# Substitutions in a nanobody against a DUF1059 protein

The target, a DUF1059 domain-containing protein from Chloroflexota: MVRFVRCNALLSLALDASGKGCRYVAKGDSDDDVLKDMSSHLESVHGVDPSGQKETILASTKTHGS

The starting nanobody, numbered sequentially along its chain: QVQLVESGGGLVQAGDSLRLSCAASGRTFSIYLMGWFRQAPGKERERVASINKYGTYIDYADSVKGRFTISRDNAKRTLYLQMNTLKPEDTAVYYCAAQTGLRRLYWGQGTQVTVSS

Computed backbone of the complex, before any changes:
């Protein structure tokens, strides 16, 4: 089962280059993989420090169907 | 815990400029992102522009690129939207928003901008 979280579910003010909500999706086989993926994205793409908010990322993480 | 008050809206002619301000008050530790949204009658609220804490990440909706400029003054805790070459299509209530954390979002009450042809 693939775990995922959408950037726009966490950081709803973030826009992409076309002016729409950020469409990045962090994916992985474990919550740790998802957390590392999304944390890197938030920092490098949006300049947001996710320190102290790992629980919020994981709470918003869902299981991809089948 | 964060209060946002917009100002600077009004009635203008097509081609005019306006500068919106959003004053942030109340107890805040950090504001990661601020942004402007707008909602025209009968339409959904749409994203206009966003800016991060340091002003190093700035994004615009395609419909306003080249005409609108977002900026912020952290010392004054104020967000700005300079709107140039206004069109009737820009008529909307403009909302300031501030994100102080993941999924922690605050909204202002809005300021009306009306652009007549």
């Amino acid at each position: 089962m693939v775990r995922f979280v959408r950037c726009n579910a966490l950081l709803s003010l973030a826009l992409d280059a076309s002016g729409k909500g950020c469409r990045y999706v962090a994916k992985g086989d474990s919550d740790d993989d998802v957390l590392k993926d999304m944390s890197s994205h938030l920092e490098s793409v949006h300049g947001v420090d996710p320190s102290g908010q790992k629980e919020t990322i994981l709470a918003s993480t869902k299981t991809h169907g089948s | 815990q964060v209060q946002l008050v917009e100002s600077g809206g009004g009635l203008v002619q097509a081609g005019d400029s306006l500068r919106l301000s959003c004053a942030a008050s109340g107890r805040t530790f950090s504001i990661y992102l601020m942004g402007w949204f707008r909602q025209a009658p009968g339409k959904e609220r749409e994203r206009v522009a966003s800016i991060n804490k340091y002003g190093t990440y700035i994004d615009y909706a395609d419909s306003v690129k080249g005409r609108f400029t977002i900026s912020r003054d952290n010392a004054k805790r104020t967000l700005y939207l300079q709107m140039n070459t206004l069109k009737p299509e820009d008529t909307a209530v403009y909302y300031c928003a501030a994100q102080t954390g993941l999924r922690r979002l605050y909204w202002g009450q809005g300021t009306q901008v009306t652009v007549s042809s």

All structures and changes in binding described here are computed, and none has been checked by experiment.

Mutant 1. Y57L/G101N ranks worse than the starting design, which remains the incumbent. The binder's Tyr57, in CDR2, rests against target Val45, His46 and Gly47, while its Gly101, in CDR3, only grazes target Leu10. The mutant cannot be placed reliably on the target, and either substitution could be responsible.

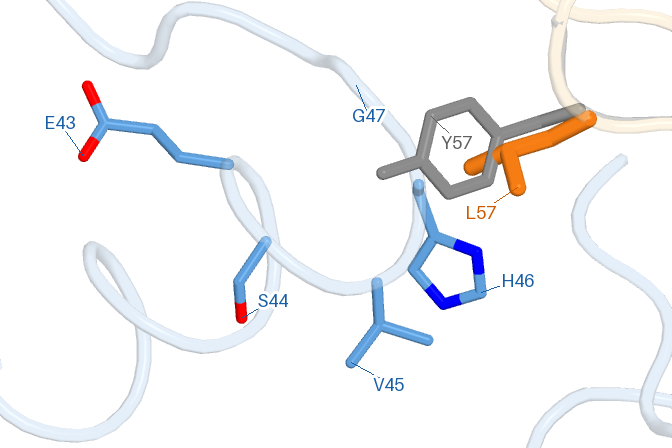
Y57L laid onto the earlier pose near target Val45, His46 and Gly47, with the old side chain gray, the new one orange and target residues blue. Throughout, dashed lines are the polar contacts of just the one model drawn; the discussion ignores those that don't recur across predictions.

Mutant 2. R103F is predicted to be severely damaging. Arg103 in CDR3 hydrogen-bonds to the backbone of target Ala9, pairs its own backbone with that of Leu10, and lies against Leu10 and Thr56. The mutant has no dependable pose, but losing a polar side chain is a plausible cause.

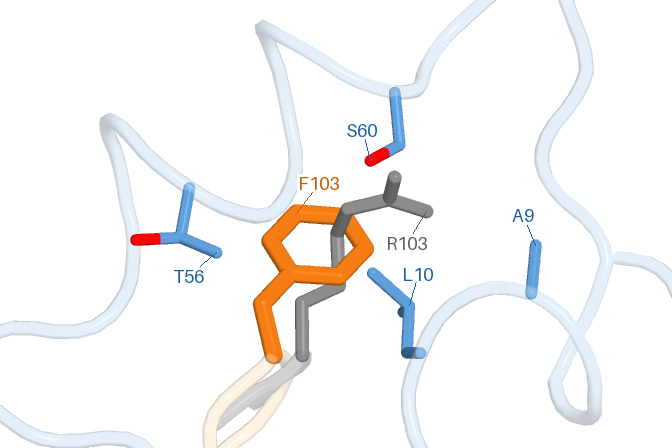
R103F beside target Ala9, Leu10, Thr56 and Ser60.

Mutant 3. L33W/G101V is a poorer predicted binder. Leu33 in CDR1 nestles against the target loop at Leu11, Leu13 and Ala14. Tryptophan may be too bulky there, though the mutant's placement is uncertain and the valine could also contribute.

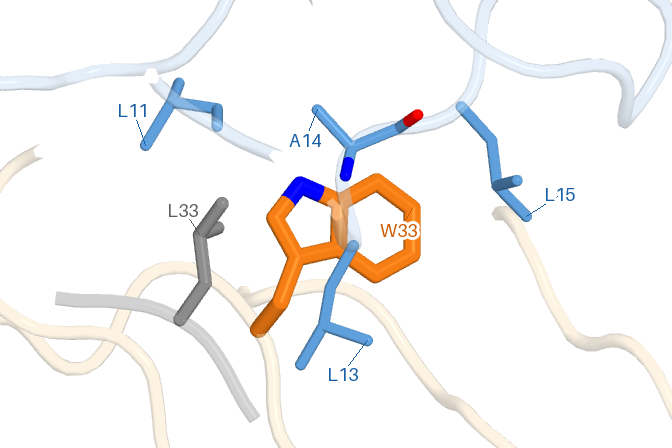
L33W beside target Leu11, Leu13, Ala14 and Leu15.

Mutant 4. With G101L, predicted binding is reduced. The glycine hardly meets the target and the mutant's pose is unresolved, so contacts offer no explanation. CDR3 may need glycine's small size or backbone freedom.

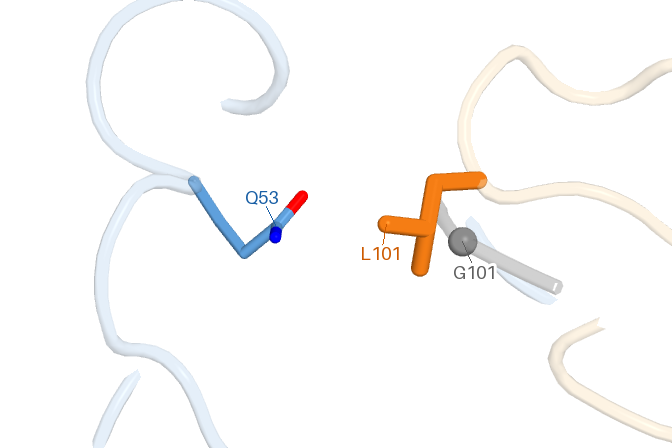
G101L near target Gln53.

Mutant 5. L33I/R103Y is predicted to be deleterious. It reshapes the side chain facing target Leu11, Leu13 and Ala14 and removes the arginine bonded to target Ala9. No reliable complex emerges, and the two effects cannot be separated.

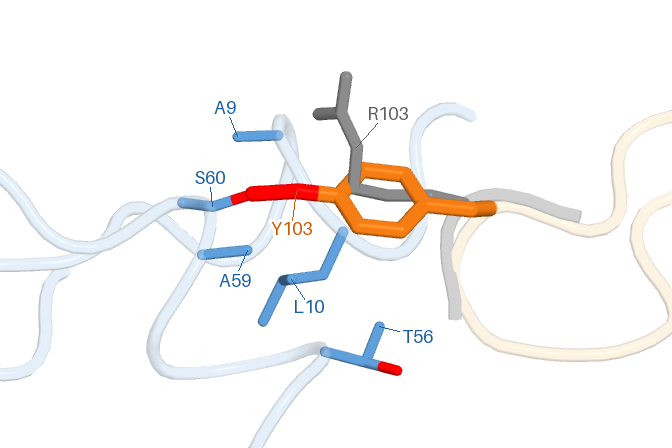
R103Y with target Ala9, Leu10, Thr56 and Ser60.

Mutant 6. Y32L ranks better and becomes the incumbent. Tyr32 in CDR1 touches target Val48 and hydrogen-bonds to Gln53; leucine keeps only the Val48 contact. That bond appears dispensable, and a smaller aliphatic side chain may fit more comfortably beside the valine.

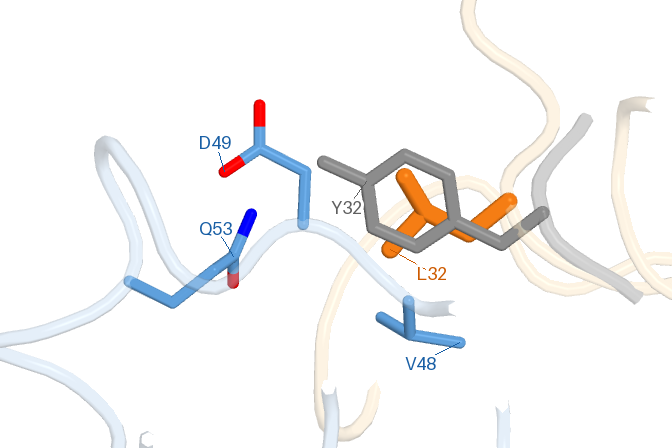
Y32L near target Val48, Asp49 and Gln53.

Mutant 7. L33V/Q99L is a far poorer predicted binder. Gln99 in CDR3 hydrogen-bonds to the target backbone at Leu10, Ser12 and Leu13 and, like binder Leu33, contacts target Leu11 and Leu13. Shortening both side chains may leave this loop poorly covered, although there is no trustworthy pose to confirm it.

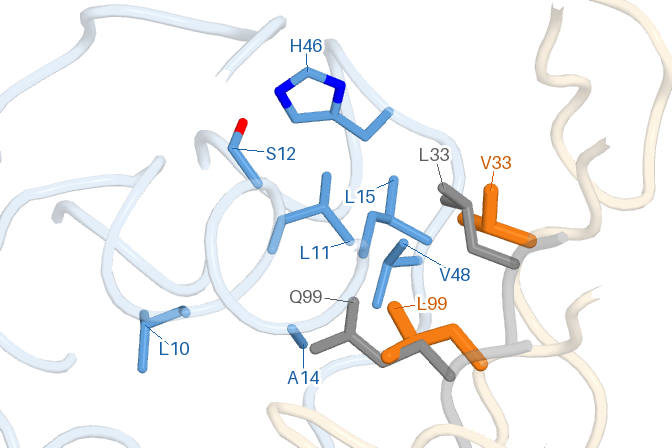
L33V/Q99L with target Leu10, Leu11, Ser12 and Ala14.

Mutant 8. D59Y ranks worse. Aspartate and tyrosine at this CDR2 position both lean on target Leu15, so the ring finds no new partner. Meanwhile binder Asn52 loses its hydrogen bond to the backbone of target Gly47, which may explain the cost.

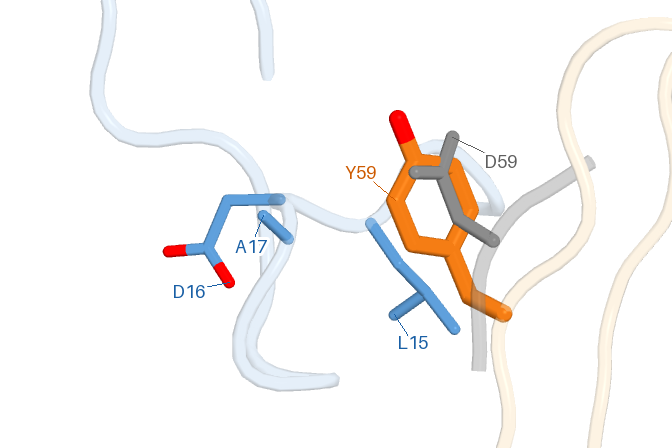
D59Y beside target Leu15, Asp16 and Ala17.

Mutant 9. R103G is predicted to be damaging. Glycine retains the backbone pairing with target Leu10 but gives up the Ala9 bond and the packing against Leu10 and Thr56. Binder Leu33 gains target Val48, but binder Gln99 and Leu102 lose hydrogen bonds to target Leu13 and Gln53, respectively, suggesting that arginine steadies CDR3.

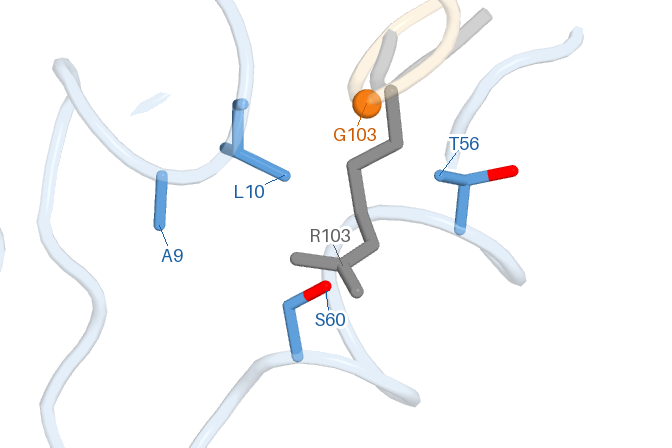
R103G near target Ala9, Leu10 and Thr56.

Mutant 10. With Y57R, predicted binding is greatly improved, and this mutant takes over as incumbent. The tyrosine spreads across target Ser44 through Gly47, bonding to the Ser44 backbone; arginine bonds to the Val45 backbone and rests on His46. Its positive charge may suit the end of this target helix, where backbone carbonyls are typically exposed.

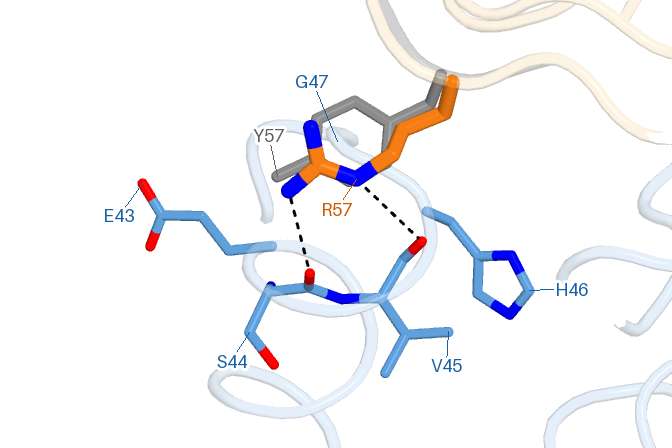
Y57R alongside target Glu43 through Gly47.

Mutant 11. R103F, repeated on the new incumbent, again ranks far worse. Phenylalanine lies against target Ala9, Leu10 and Thr56 and keeps the backbone pairing, but the Ala9 hydrogen bond disappears. Binder Leu102 also leaves target Leu42, and binder Trp107 leaves target Leu13. Nonpolar contact seems an inadequate replacement for arginine.

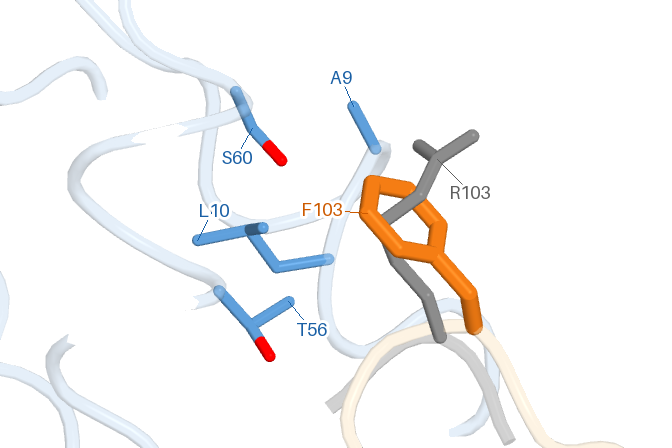
R103F with target Ala9, Leu10, Thr56 and Ser60.

Mutant 12. G101Y/R103H is predicted to be strongly deleterious. Tyrosine, like glycine, merely brushes target Gln53, while histidine loses arginine's hydrogen bonds and only skims target Ala9, Leu10 and Ser60. Binder Leu102 parts from target Leu42 and Ile57, so the pair may unseat CDR3.

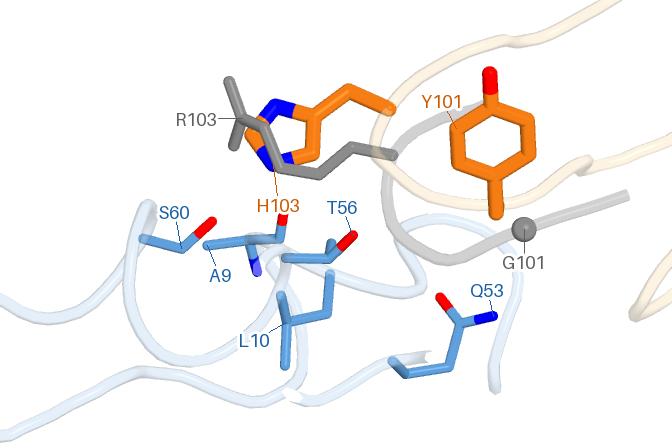
G101Y/R103H near target Ala9, Leu10, Gln53 and Ser60.

Mutant 13. D59Y/Q99M is a better predicted binder, and both substitutions are carried forward. Binder Tyr59 now extends over target Leu15, Asp16 and Ala17 and bonds to the Val45 backbone, which binder Arg57 releases. Methionine gives up glutamine's hydrogen bonds but stays against target Leu11 and Leu13, suitable partners for a flexible nonpolar chain. Since D59Y alone ranks worse in mutant 8, the gain may reflect methionine, the tyrosine's new neighbour Arg57, or both.

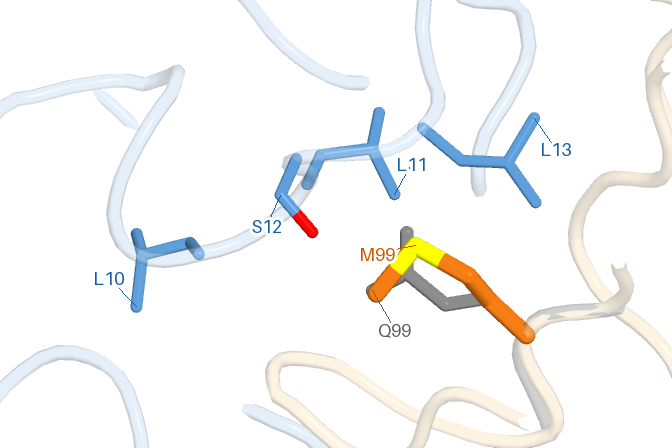
Q99M beside target Leu10 through Leu13.

Mutant 14. F29D/L105P is predicted to be advantageous and becomes the incumbent. Neither residue at CDR1 position 29 has a lasting target contact, and proline in CDR3 touches target Leu13 as leucine does. Binder Arg47 gains a bond to the backbone of target Ala14. Proline might stiffen CDR3, but the contacts do not show which substitution helps.

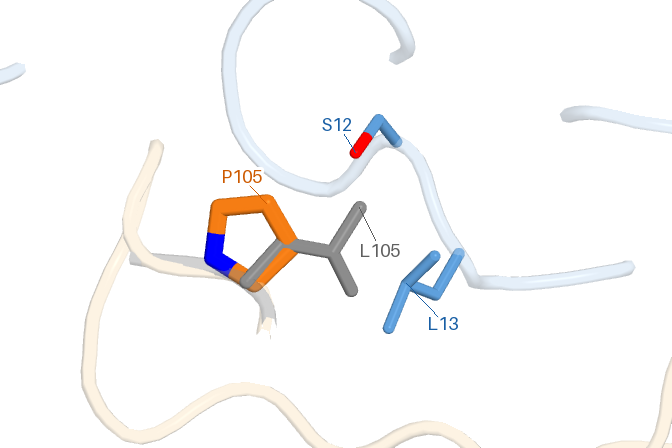
L105P near target Ser12 and Leu13.

Mutant 15. With N52Q/L102I, predicted binding is sharply reduced. Asn52 in CDR2 bonds to the backbone of target Gly47, and Leu102 in CDR3 sits among target Leu10, Leu11, Leu42, Gln53, Thr56 and Ile57. A longer amide or a shifted branch could spoil either fit, but the mutant cannot be positioned with confidence.

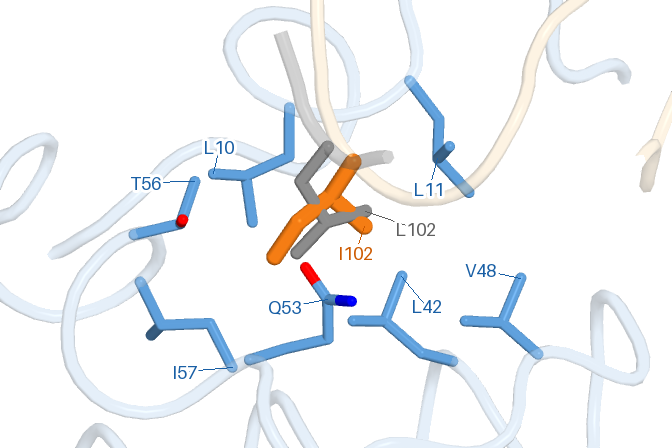
L102I with target Leu10, Leu11, Leu42 and Ile57.

Mutant 16. L102Y ranks far worse. The leucine's extensive packing and its backbone bond to target Gln53 give way to a glancing contact with target Leu10. Binder Arg47 also loses bonds to target Asn8 and Ala14. The largely hydrophobic pocket probably cannot accommodate a large ring with a polar tip.

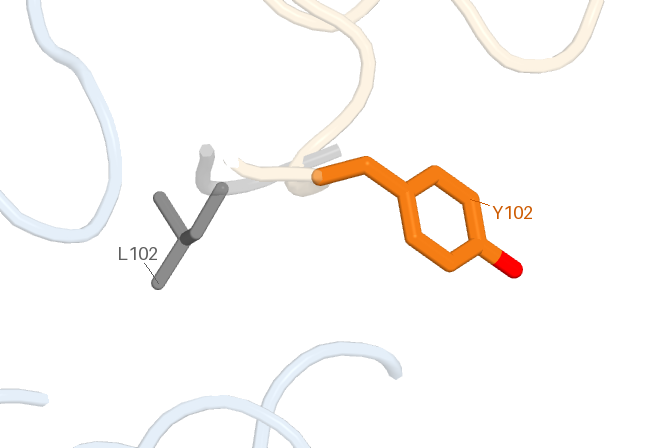
L102Y with the old binder laid onto the new pose and no target residue within drawing range.

Mutant 17. L32V/L102M is predicted to be highly damaging. Valine meets target Val48, which the incumbent's Leu32 now only grazes. Methionine occupies the pocket but loses target Thr56 and the backbone bond to Gln53, while binder Leu33 loses target Leu11. Leucine's shape may matter at position 102, although the valine could share the blame.

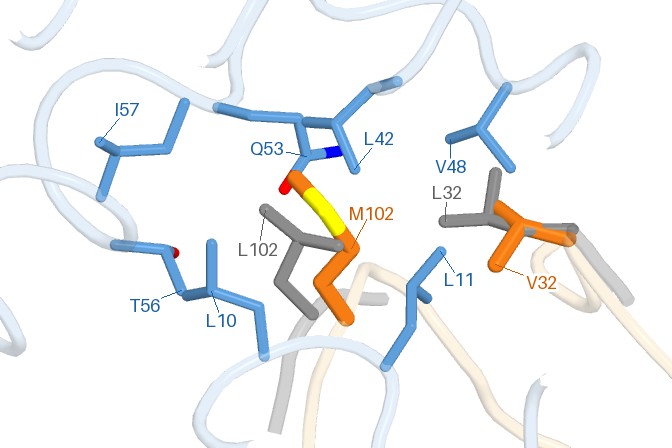
L32V/L102M near target Leu10, Leu42, Val48, Gln53 and Thr56.

Mutant 18. S50W/Y59H is a much poorer predicted binder. Histidine preserves the tyrosine's contacts. At CDR2 position 50, serine's bond to the backbone of target Leu15 is replaced by a bond to Leu13 and packing along Leu13 through Leu15. Binder Leu33 loses target Leu13 and Ala14, suggesting crowding by tryptophan, though neither substitution is tested alone.

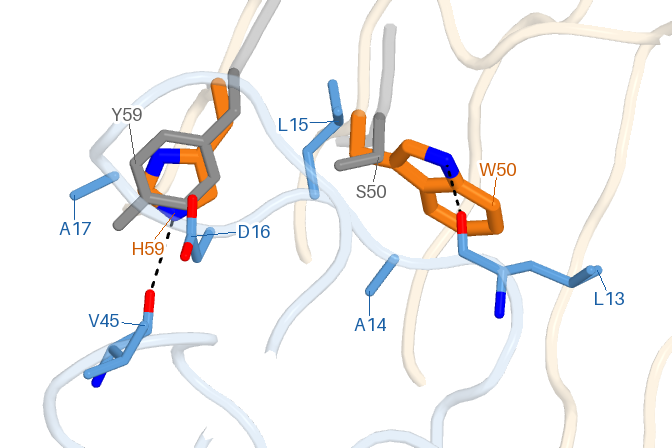
S50W/Y59H with target Leu13 through Ala17 and Val45.

Mutant 19. R57L ranks worse, so the incumbent stands. Leucine still contacts target Val45 and His46 but cannot make arginine's current hydrogen bond to the Ser44 backbone. A new bond from binder Arg103 to target Ser60 apparently does not compensate, consistent with a preference for a charged donor at position 57.

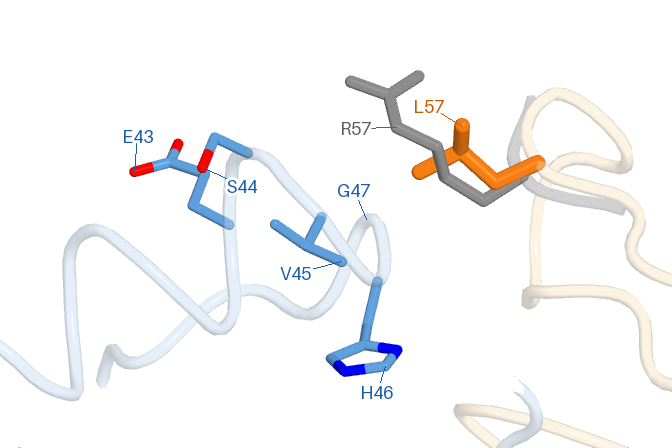
R57L alongside target Glu43 through Gly47.

The best design carries F29D/Y32L/Y57R/D59Y/Q99M/L105P, has a confidently modelled interface and ranks far better than the start: QVQLVESGGGLVQAGDSLRLSCAASGRTDSILLMGWFRQAPGKERERVASINKYGTRIYYADSVKGRFTISRDNAKRTLYLQMNTLKPEDTAVYYCAAMTGLRRPYWGQGTQVTVSS

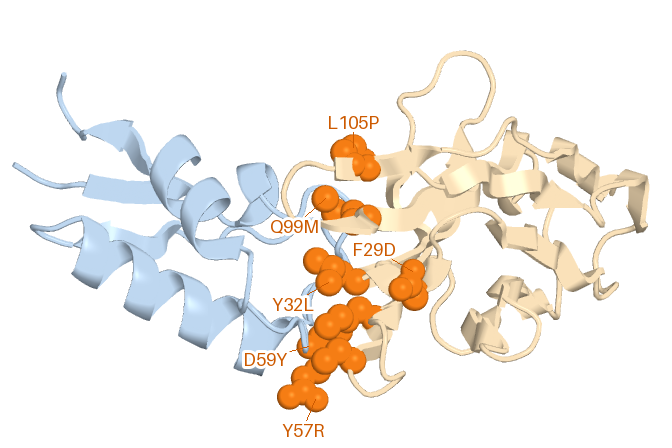
The final complex, with the target pale blue, the binder pale orange and side chains that differ from the start as orange spheres.

The predictions favor a binder that fills the pocket around target Leu10, Leu11, Leu42 and Ile57 with leucine at position 102, flanked by Gly101 and Arg103. They also favor close nonpolar packing around target Leu13, supplied by binder Leu33, Phe37, Ala97, Met99, Pro105 and Trp107, and they prefer leucine to tyrosine at binder position 32.

Around this core, the favored polar side chains mainly engage the target's backbone. Binder Arg47 and Ser50 bond to the loop from target Ser12 to Leu15, while binder Asn52, Arg57 and Tyr59 bond to the stretch from target Ser44 to Gly47. Arginine at 57 gives the clearest single predicted gain, whereas tyrosine at 59 is favored only in the company of Arg57 and Met99.

The predictions argue against aromatic residues or glycine at binder position 103, tyrosine at 102, and leucine at 57 or 101. With less certainty, because the evidence comes from paired substitutions, they also discourage replacing Leu33, adding bulk at 50, and making even conservative changes at 102.